Client: The target is a class I SAM-dependent methyltransferase.
Target sequence: MSMAPGSGAGHREGSLAGALRVPLRPPVPPLAARLPAAGAATAAPWSADPYSDALRTGQGPLYLRRPDGWLLPLEVERWCGRADAADLEALRRCKGAVLDVGCGPGRLVAELAARGWAALGIDVSEAAVAHTVRLGGQALRRSVFEPLPGEGRWDTALLIDGNVGIGGDPAALLRRMSQVLAPGGLLIAETVPDLDIDERVSVHVVRVTGAHGDAGDVGPAFPWARLGTPALLRHATRAGWRPDGQWATGGRSFVALRNRRNFPTRSSAEPPNSTAVISSQRDRKSSPERPVADL
Starting binder: MDIDTIKLFADIMEEEFEKRIGKSDTDDNIEEKKRILNAAVYLYNQLYGEKLEIDMDGLDSEEIDEYIEILQEFIREYLEEL

The two are predicted to dock like this:
């Protein structure tokens, strides 16, 4: 039943505040729900996780480590900061309802929310989801491979900050994303700049602390993938996606893909290629970083 | 943001809440309900031009459900009047 007759239609302000103040009892938390039990499933295993610890502090150094010992820096400080110019260029291409897959601490979701857009982040890390909510974004703790709200109805999805690597099987991830997006929906993915890399590896997160460098915590191993633009395009074409552009800016590289489950008209002005803004720069991770050729 | 996108997002959050209503109140279920409440507050504020904030610490599962249900009714009423 209608609680308050003035639901506040043409005068839509204020009426909810009165409704919410009416007879909510003061919170009396059940002890188990408020105080973690010893080793409560809510916290203990994840608070030892170096990824979650770094998100809580906003500080690295944090790395992915391959079995051969190679270390790839994780840019925790950038992820916990504000969306940068390259992020904003990707976000300007978003349309409709946006799903940020692997949202991390939520900088992209929070930016979209601050602009009044409908955006949801998903991540498997409780620390990431909690951070996203604290920034004013909306997020749920989910794997992209689990059932998601709104499957088949999302207009844009993001795989930024290397998240094409989720699951370690790009073909499977791209098939999954085709199920998640609406027909004709847009996938924006970030790729490794200037390399035709197609790498599937088992990795784990390591945090370096102290004078010895390797004395820090080490997380459990998980499958991952790293893709350059040419490799992503090959996987995407095989999975039925239609390329819809690529660009590079600030040393970062991006691809737009269209979900082909309907008959999207590829523009008759199929872009010859975007000439990258500048792709200068190598060495965000010491990989070569030339601008990708025009699309 | 256009209204059709807001309607979609509201439907998505309502669908997510329906899966949890009446379920066991594990810590995980309660935390996800708080995130749905956070999304409902966001939508309410966008539609009504308000800055409602709810202190979620100290809410039990029934209180969270009540807040979500109330907010979803206001959101639905706004959207139906358009």
């Amino acid at each position: 039943m209608s609680m308050a007759p003035g639901s506040g239609a043409g005068h839509r302000e204020g009426s909810l505040a009165g409704a919410l103040r009416v007879p909510l009892r003061p919170p009396v938390p059940p002890l188990a729900a408020r105080l973690p039990a010893a080793g409560a499933a809510t916290a203990a295993p994840w608070s030892a996780d170096p990824y979650s610890d770094a998100l809580r502090t906003g500080q690295g150094p944090l790395y992915l480590r391959r079995p051969d010992g190679w270390l790839l820096p994780l840019e925790v400080e950038r992820w916990c900061g504000r969306a940068d110019a390259a992020d904003l260029e990707a976000l300007r291409r978003c349309k409709g309802a946006v799903l940020d897959v692997g949202c991390g601490p939520g900088r992209l979701v929070a930016e979209l929310a601050a602009r009044g857009w409908a955006a949801l982040g998903i991540d498997v890390s409780e620390a990431a989801v909690a951070h996203t909510v604290r920034l004013g974004g909306q997020a749920l703790r989910r794997s992209v491979f689990e059932p998601l709200p709104g499957e088949g109805r999302w207009d844009t999805a993001l795989l930024i900050d290397g998240n094409v690597g989720i699951g370690g099987d790009p073909a499977a991830l791209l098939r999954r994303m085709s199920q998640v997006l609406a027909p004709g929906g847009l996938l924006i993915a970030e790729t490794v700049p200037d390399l035709d890399i197609d790498e599937r590896v088992s990795v784990h997160v390591v945090r370096v602390t102290g004078a010895h460098g390797d004395a820090g915590d080490v997380g459990p191993a998980f499958p991952w993938a790293r893709l350059g633009t040419p490799a992503l395009l090959r996987h995407a074409t095989r999975a039925g996606w239609r390329p819809d552009g690529q660009w590079a800016t600030g040393g970062r590289s991006f691809v737009a893909l269209r979900n082909r489950r309907n008959f999207p008209t590829r523009s008759s002005a199929e872009p010859p290629n975007s000439t990258a803004v500048i792709s200068s720069q190598r060495d965000r991770k010491s990989s070569p970083e030339r601008p990708v050729a025009d699309l | 943001m256009d209204i059709d996108t807001i309607k979609l997002f509201a439907d998505i959050m309502e669908e997510e809440f329906e899966k949890r209503i009446g379920k066991s109140d594990t810590d995980d279920n309660i935390e996800e309900k708080k995130r749905i409440l956070n999304a409902a507050v966001y939508l309410y504020n966008q539609l009504y031009g308000e800055k409602l904030e709810i202190d979620m610490d100290g809410l039990d599962s029934e209180e969270i459900d009540e807040y979500i249900e109330i907010l979803q009714e206001f959101i639905r009423e706004y959207l139906e009047e358009l």
No laboratory binding data enter this discussion; structures and effects alike are computed. Trial 1 takes the starting binder as the current lead and changes Glu63, in helix 3, to arginine. Before I put E63R on the order sheet, tell me: does it hurt binding to the target?

Consultant: Yes, predicted binding suffers badly, so the starting binder stays the lead. Glu63 makes only slight contact with the target's Pro27, and Arg63 makes no lasting contact at all. The pose shifts: the binder's Phe9 loses the target's Leu120 and Asn38 loses Val133, while Leu52 gains Leu24. The mutation reverses a charge, but these contacts don't show why the cost is so large.

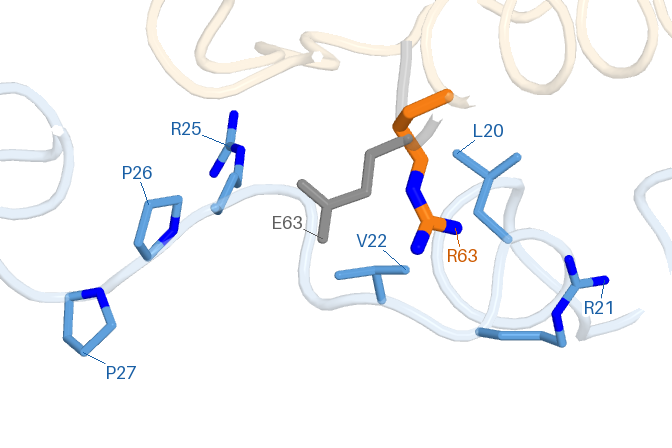
Close-up of E63R, old side chain gray and new one orange, with the target's Leu20, Arg21, Val22, Arg25, Pro26 and Pro27 in blue. Throughout, dashed lines are the polar contacts of just the one model drawn; the text follows the consensus of the predictions, so the two can differ.

Client: Trial 2 moves to helix 1, where the binder's Phe9 lies against the target's Ala118, Ala119, Leu120 and Trp154. Kindly let me know what you would expect F9I to do to the strength of binding, if anything.

Consultant: Weaken it, and by a lot, according to the prediction. The lead is unchanged. With Ile9 the model finds no placement it trusts, so there are no new contacts to compare. Isoleucine is still greasy but lacks the aromatic ring, which suggests that grease alone doesn't replace phenylalanine here.

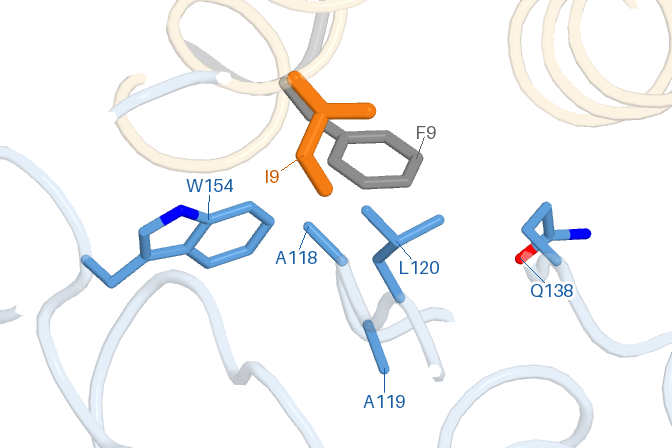
Close-up of F9I, laid onto the earlier design's pose, with the target's Ala118, Ala119, Leu120, Gln138 and Trp154.

Client: Trial 3 is also in helix 1, at Glu15, which lightly touches the target's Gly150 and Arg153. Consider E15L. Does it raise, lower, or preserve binding to the target?

Consultant: It lowers it, with a large predicted loss, and the lead stands. Leu15 leaves the complex without a dependable predicted pose. A likely factor is charge: glutamate suits a neighborhood containing the target's Arg153, and leucine has no charge to offer.

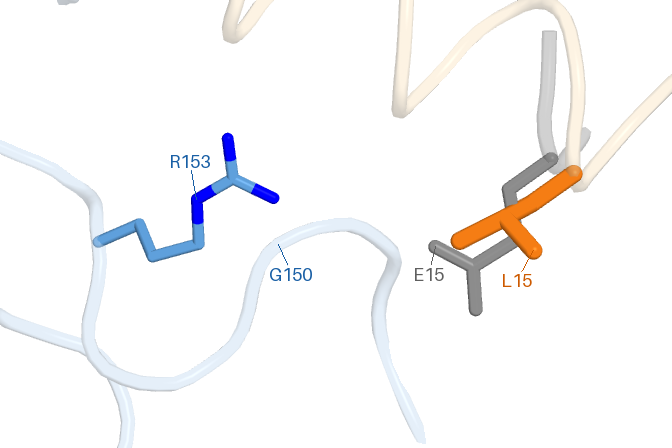
Close-up of E15L, with the target's Gly150 and Arg153.

Client: Trial 4 combines four mutations: L8E + N38F + Q46K + E63D. Leu8 is in helix 1, Asn38 and Gln46 in helix 2, Glu63 in helix 3. Before I put the set on the order sheet, does it hurt binding?

Consultant: Yes, the predicted loss is large, and the lead doesn't change. Before the change, Leu8 rests on the target's Arg153. Asn38 touches Val133 and hydrogen-bonds to the backbone of Gly137, while Gln46 and Glu63 only graze Gly116 and Pro27. Afterward the model can't place the binder reliably. Because the four arrive together, none can be singled out for blame.

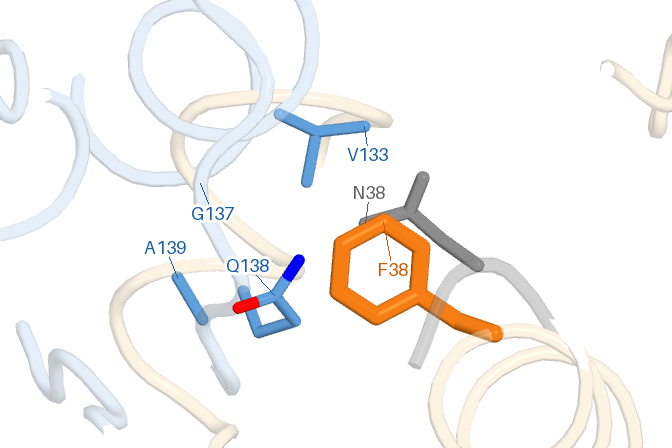
Close-up of N38F, laid onto the earlier design's pose, with the target's Val133, Gly137, Gln138 and Ala139.

Client: In trial 5, the binder's Ile12, in helix 1, becomes threonine. It sits against the target's Pro149, Gly150 and Trp154. What would you expect I12T to do to the strength of binding, if anything?

Consultant: Weaken it strongly, by prediction, so the lead is kept. Thr12 holds on to Pro149 but loses Gly150 and Trp154. Leu8 picks up Ala97 and Trp154 as the pose shifts, yet Arg35 loses Leu140 and Asn38 loses its hydrogen bond to Gly137's backbone. Threonine's polarity probably suits this greasy contact poorly.

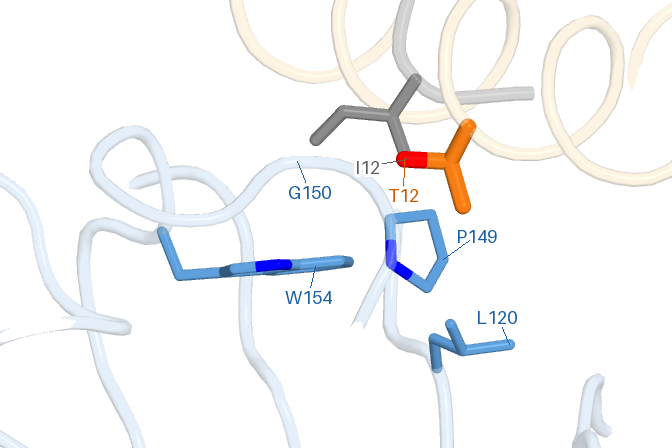
Close-up of I12T, with the target's Leu120, Pro149, Gly150 and Trp154.

Client: Trial 6 turns to Tyr42 in helix 2. It touches the target's Ala113 and Gln138 and hydrogen-bonds to the backbone of Ala113 and Trp117. Consider Y42Q. Does it raise, lower, or preserve binding?

Consultant: It lowers it; the predicted drop is large and the lead remains. Gln42 hydrogen-bonds to Gln138 and to the backbone of Gly136, but the contacts with Ala113 and Trp117 are gone. Elsewhere, Met13 loses Leu120 and Asn38 loses its bond to Gly137. New hydrogen bonds apparently don't make up for the missing aromatic ring.

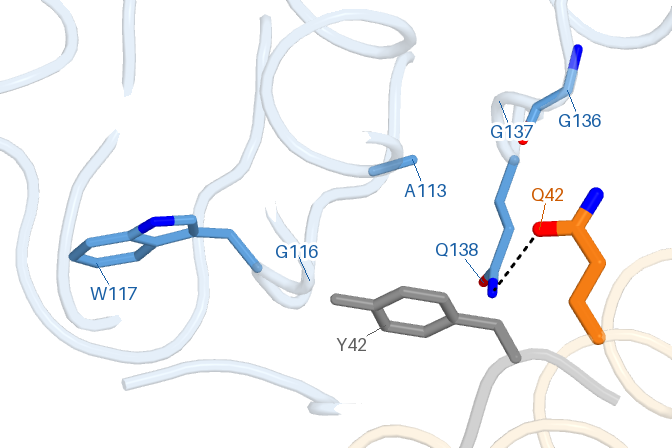
Close-up of Y42Q, with the target's Ala113, Gly116, Trp117, Gly136, Gly137 and Gln138.

Client: Trial 7 puts tryptophan at position 8 in helix 1, where Leu8 rests on the target's Arg153. Before I put L8W on the order sheet, tell me: does it hurt binding?

Consultant: Yes, predicted binding suffers heavily, and the lead holds. Trp8 actually touches more of the target: Ala97, Gly150, Arg153 and Trp154. But the pose shifts, Asp11 loses its salt bridge with Arg153, and Arg35 loses Val129. The side chain may simply be too bulky to fit without disturbing its surroundings.

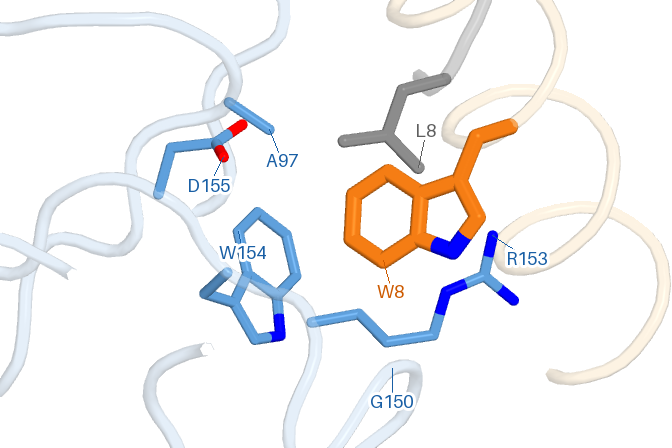
Close-up of L8W, with the target's Ala97, Gly150, Arg153, Trp154 and Asp155.

Client: Trial 8 tries phenylalanine at the same position, again replacing Leu8 in the current lead. What would you expect L8F to do to the strength of binding, if anything?

Consultant: Strengthen it: the design is predicted to be better and becomes the current lead. Phe8 reaches the same four target residues as Trp8 did, where Leu8 had only Arg153. The Asp11 salt bridge with Arg153 is lost here too, and Ile12 loses Gly150. The contact list doesn't separate phenylalanine from tryptophan, but the smaller ring may fit with less disturbance.

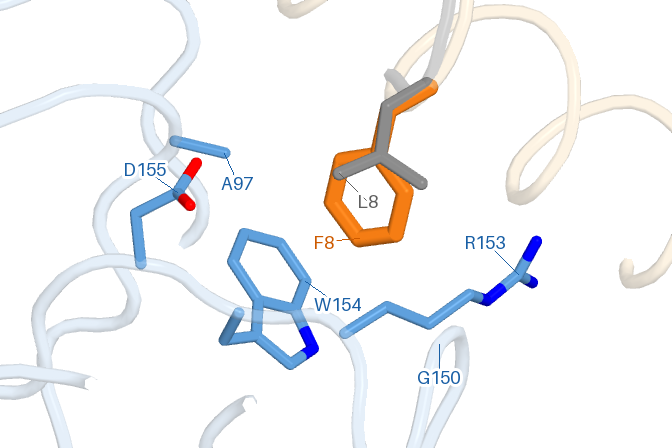
Close-up of L8F, with the target's Ala97, Gly150, Arg153, Trp154 and Asp155.

Client: With Phe8 carried forward, trial 9 goes to the end of helix 3, where the binder's Glu81 forms a salt bridge with the target's Arg12. Consider E81V. Does it raise, lower, or preserve binding?

Consultant: It lowers it, with a large predicted loss, so the Phe8 design remains the lead. Val81 has no charge to pair with Arg12 and makes no lasting contact of its own. As the pose shifts, Arg35 loses Leu140, and both Leu52 and Tyr67 lose Leu20. The missing salt bridge may contribute, but this trial doesn't prove it is the cause.

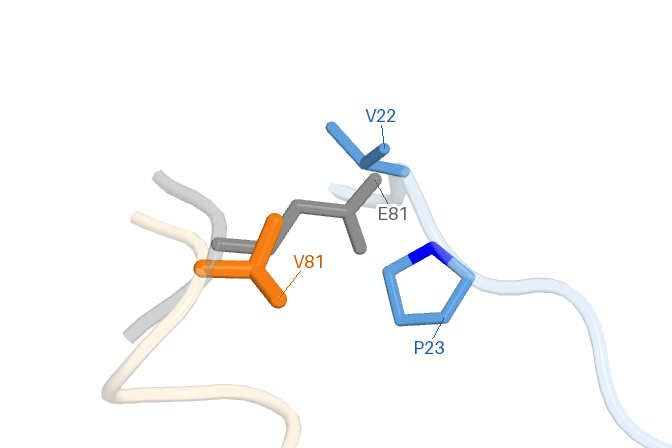
Close-up of E81V, with the old binder laid onto the new pose and the target's Val22 and Pro23 shown.

Client: Trial 10 reverses a charge in helix 2. The binder's Arg35 pairs with the target's Glu126 and lies against Val129 and Leu140. Before I put R35E on the order sheet, does it hurt binding?

Consultant: Yes, badly, according to the prediction, and the lead stays put. Glu35 keeps Val129 and Leu140 and gains contact with Arg141, including a hydrogen bond to its backbone. What it gives up is the salt bridge: the target's Glu126 is acidic, so a second acid is a poor partner. Contacts with the target's Leu16 and Leu20 also disappear elsewhere.

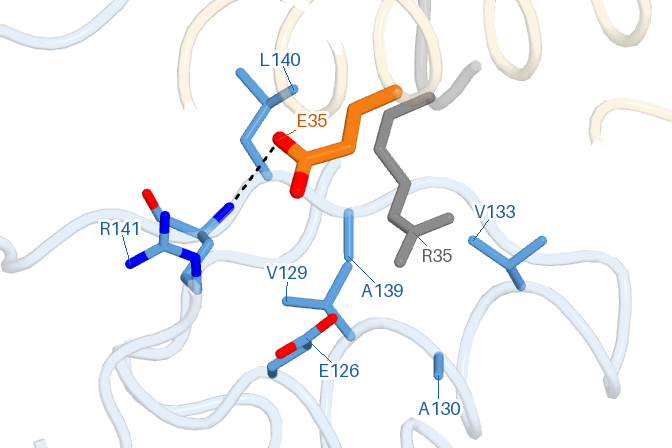
Close-up of R35E, with the target's Glu126, Val129, Ala130, Val133, Ala139, Leu140 and Arg141.

Client: Trial 11 returns to Phe9 in helix 1, which in the current lead touches the target's Ala118, Ala119, Leu120, Gln138 and Trp154. What would you expect F9N to do to the strength of binding, if anything?

Consultant: Weaken it greatly, by prediction; the lead is unchanged. As with isoleucine, the model offers no trustworthy pose. Asparagine is smaller and polar, and it lacks the ring, so it seems a poor substitute beside these largely nonpolar neighbors.

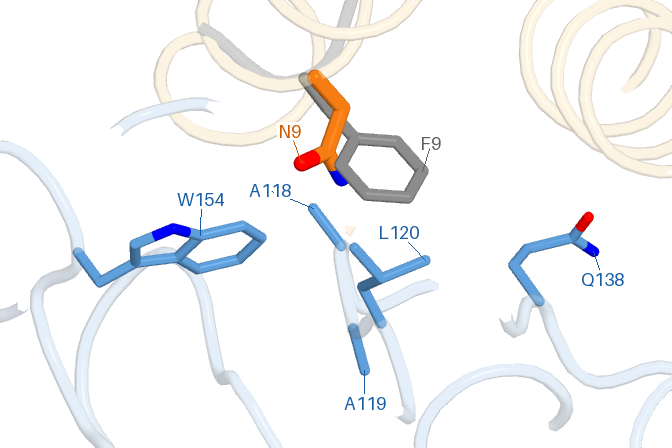
Close-up of F9N, laid onto the earlier design's pose, with the target's Ala118, Ala119, Leu120, Gln138 and Trp154.

Client: Trial 12 revisits position 42 in helix 2, exchanging one aromatic for a larger one. Tyr42 still touches Ala113 and Gln138 and bonds to the backbone of Ala113 and Trp117. Consider Y42W. Does it raise, lower, or preserve binding?

Consultant: It raises it: binding is predicted to improve, and the design with Phe8 and Trp42 is now the current lead. Trp42 gives up the hydrogen bond to Trp117's backbone but keeps the one to Ala113. It also adds contact with Gly116, Trp117 and Ala118. The broader aromatic surface probably accounts for that wider coverage.

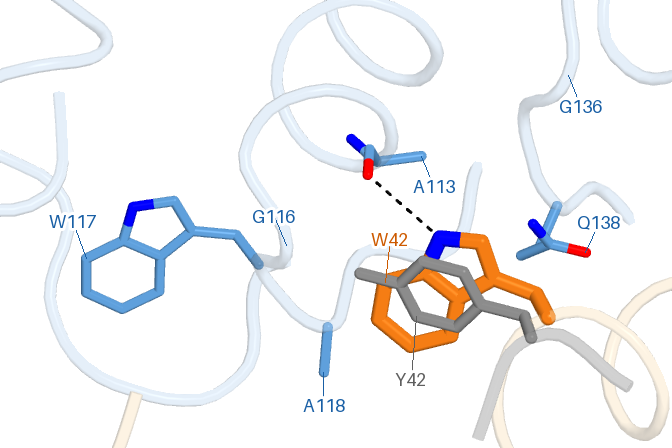
Close-up of Y42W, with the target's Ala113, Gly116, Trp117, Ala118, Gly136 and Gln138.

Client: Trial 13 is another set of four: R20K + L47W + Y78K + E81Q. Arg20 is in helix 1, close to the target's Arg142; Leu47 is in helix 2; Tyr78 and Glu81 are in helix 3. Does this set hurt binding?

Consultant: No, it's predicted to be essentially neutral, so the lead isn't replaced. None of the four new side chains holds a lasting target contact. Lys20 leaves the crowded spot near Arg142, while Gln81 loses the salt bridge with Arg12. Losing that bridge is therefore tolerable in this combination, though the other three mutations could be masking a cost.

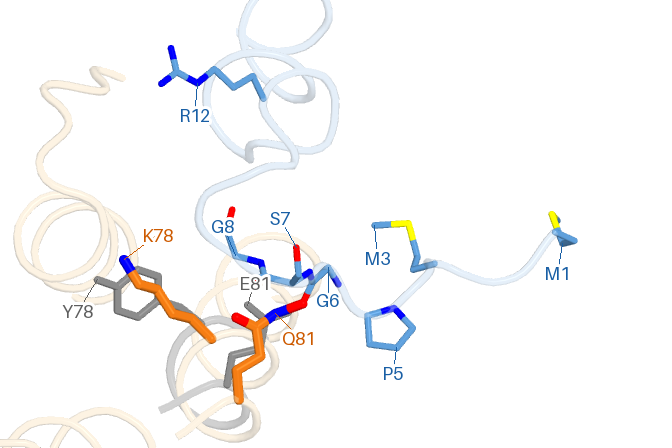
Close-up of E81Q and Y78K, with the target's Met1, Met3, Pro5, Gly6, Ser7, Gly8 and Arg12.

Client: Trial 14 applies I12V + K19Y + Y44F + F74Y to the current lead. Positions 12 and 19 are in helix 1, 44 in helix 2 and 74 in helix 3. What would you expect the set to do to the strength of binding, if anything?

Consultant: Strengthen it, by prediction, and all four mutations enter the current lead. Val12 keeps Ile12's contacts with Pro149 and Trp154. Tyr19 brushes Arg142. Phe44 and Tyr74 both lose their predecessors' contacts near the target's Leu16. Elsewhere, Glu15 gains Pro149 and a hydrogen bond to Gly150's backbone, but Glu32 loses its salt bridge with Arg142. The gain belongs to the set; no single mutation can claim it.

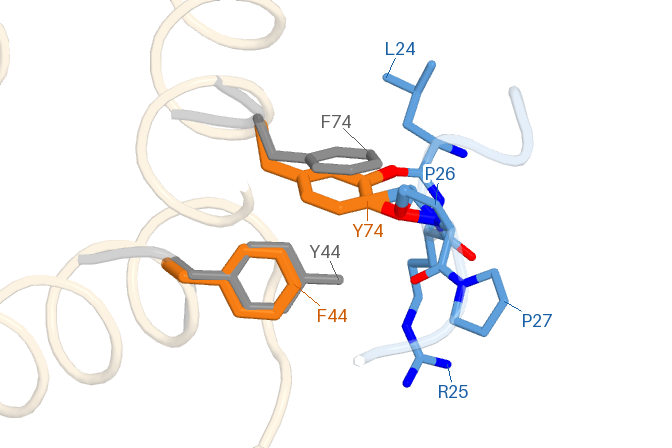
Close-up of F74Y and Y44F, with the old binder laid onto the new pose and the target's Leu24, Arg25, Pro26 and Pro27 shown.

Client: Trial 15 puts leucine back at position 8 in helix 1, where Phe8 touches the target's Ala97, Gly150, Arg153 and Trp154. Consider F8L. Does it raise, lower, or preserve binding?

Consultant: It preserves it, by prediction, and the lead keeps Phe8. Leu8 retains Ala97 and Arg153 but loses Gly150 and Trp154. Meanwhile Phe9 gains Trp154 and Glu32 gains Leu140, which may compensate. The advantage of phenylalanine seen earlier thus seems to depend on the rest of the design.

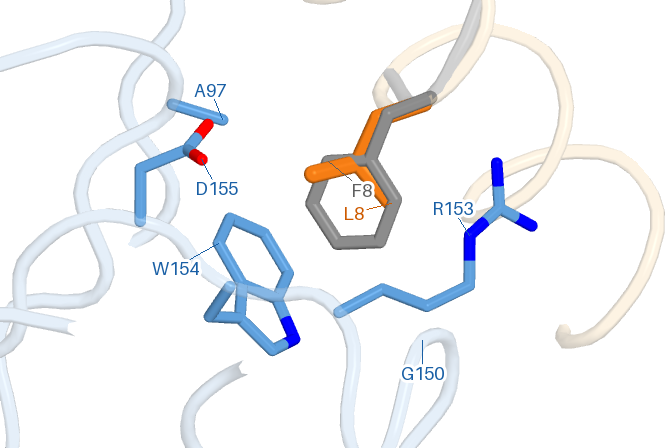
Close-up of F8L, with the old binder laid onto the new pose and the target's Ala97, Gly150, Arg153, Trp154 and Asp155 shown.

Client: Trial 16 changes Glu16 in helix 1, which forms a salt bridge with the target's Arg142 and lies against Leu140 and Pro149. Before I put E16I on the order sheet, does it hurt binding?

Consultant: Yes, the predicted loss is large, and the lead stays as it was. Ile16 keeps Leu140 and Pro149 but cannot pair with Arg142. Glu32 takes up a salt bridge with Arg142, yet loses its own contacts with Arg141. Glutamate's charge therefore appears to matter here beyond the surface it covers.

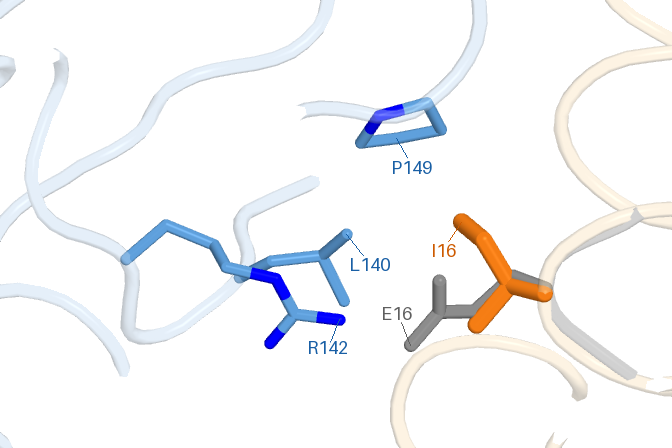
Close-up of E16I, with the old binder laid onto the new pose and the target's Leu140, Arg142 and Pro149 shown.

Client: Which design comes out on top overall?

Consultant: The lead set in trial 14, carrying L8F + I12V + K19Y + Y42W + Y44F + F74Y. It is predicted to bind far better than the starting binder.
Final binder: MDIDTIKFFADVMEEEFEYRIGKSDTDDNIEEKKRILNAAVWLFNQLYGEKLEIDMDGLDSEEIDEYIEILQEYIREYLEEL

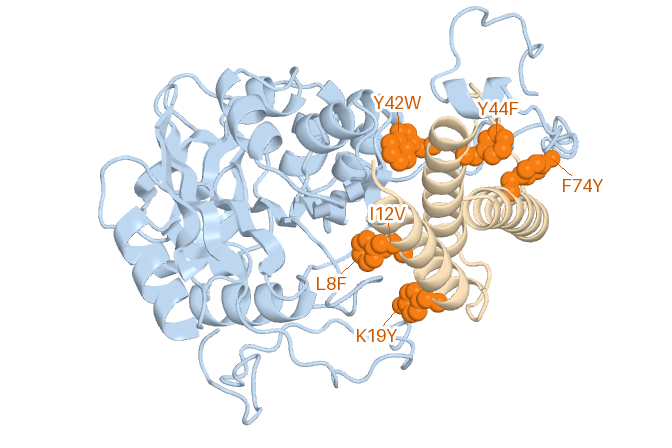
The whole final complex, target pale blue and binder pale orange, with the side chains that differ from the start as orange spheres.

Client: So what does this target want from a binder?

Consultant: The predictions favor a greasy, partly aromatic face on helices 1 and 2, framed by well-matched charges. Position 9 wants phenylalanine; isoleucine and asparagine both fail. Position 42 wants a broad aromatic: tryptophan is favored over tyrosine, and glutamine does badly. Position 8 accepts phenylalanine or leucine, but not tryptophan. Position 12 should stay nonpolar. Threonine is costly there, while valine is supported only as part of a set.

For charge, keep Glu16 opposite the target's Arg142 and Arg35 opposite its Glu126. Keep Glu15 too, since leucine is predicted to cost a lot. Asn38 makes useful-looking contacts with Val133 and Gly137, but it was changed only within a failed set, so its importance is unproven.

Helix 3 is harder to read. E63R and E81V are both predicted to be harmful, yet glutamine at 81 is tolerated within a set. Contacts with the target's Leu16 look dispensable, since the final design improves without those from positions 44 and 74. Above all, avoid reversing charges that are already paired, putting polar groups into the greasy patch, and assuming that more contacts mean tighter binding: Trp8 gains contacts and is still predicted to be far worse.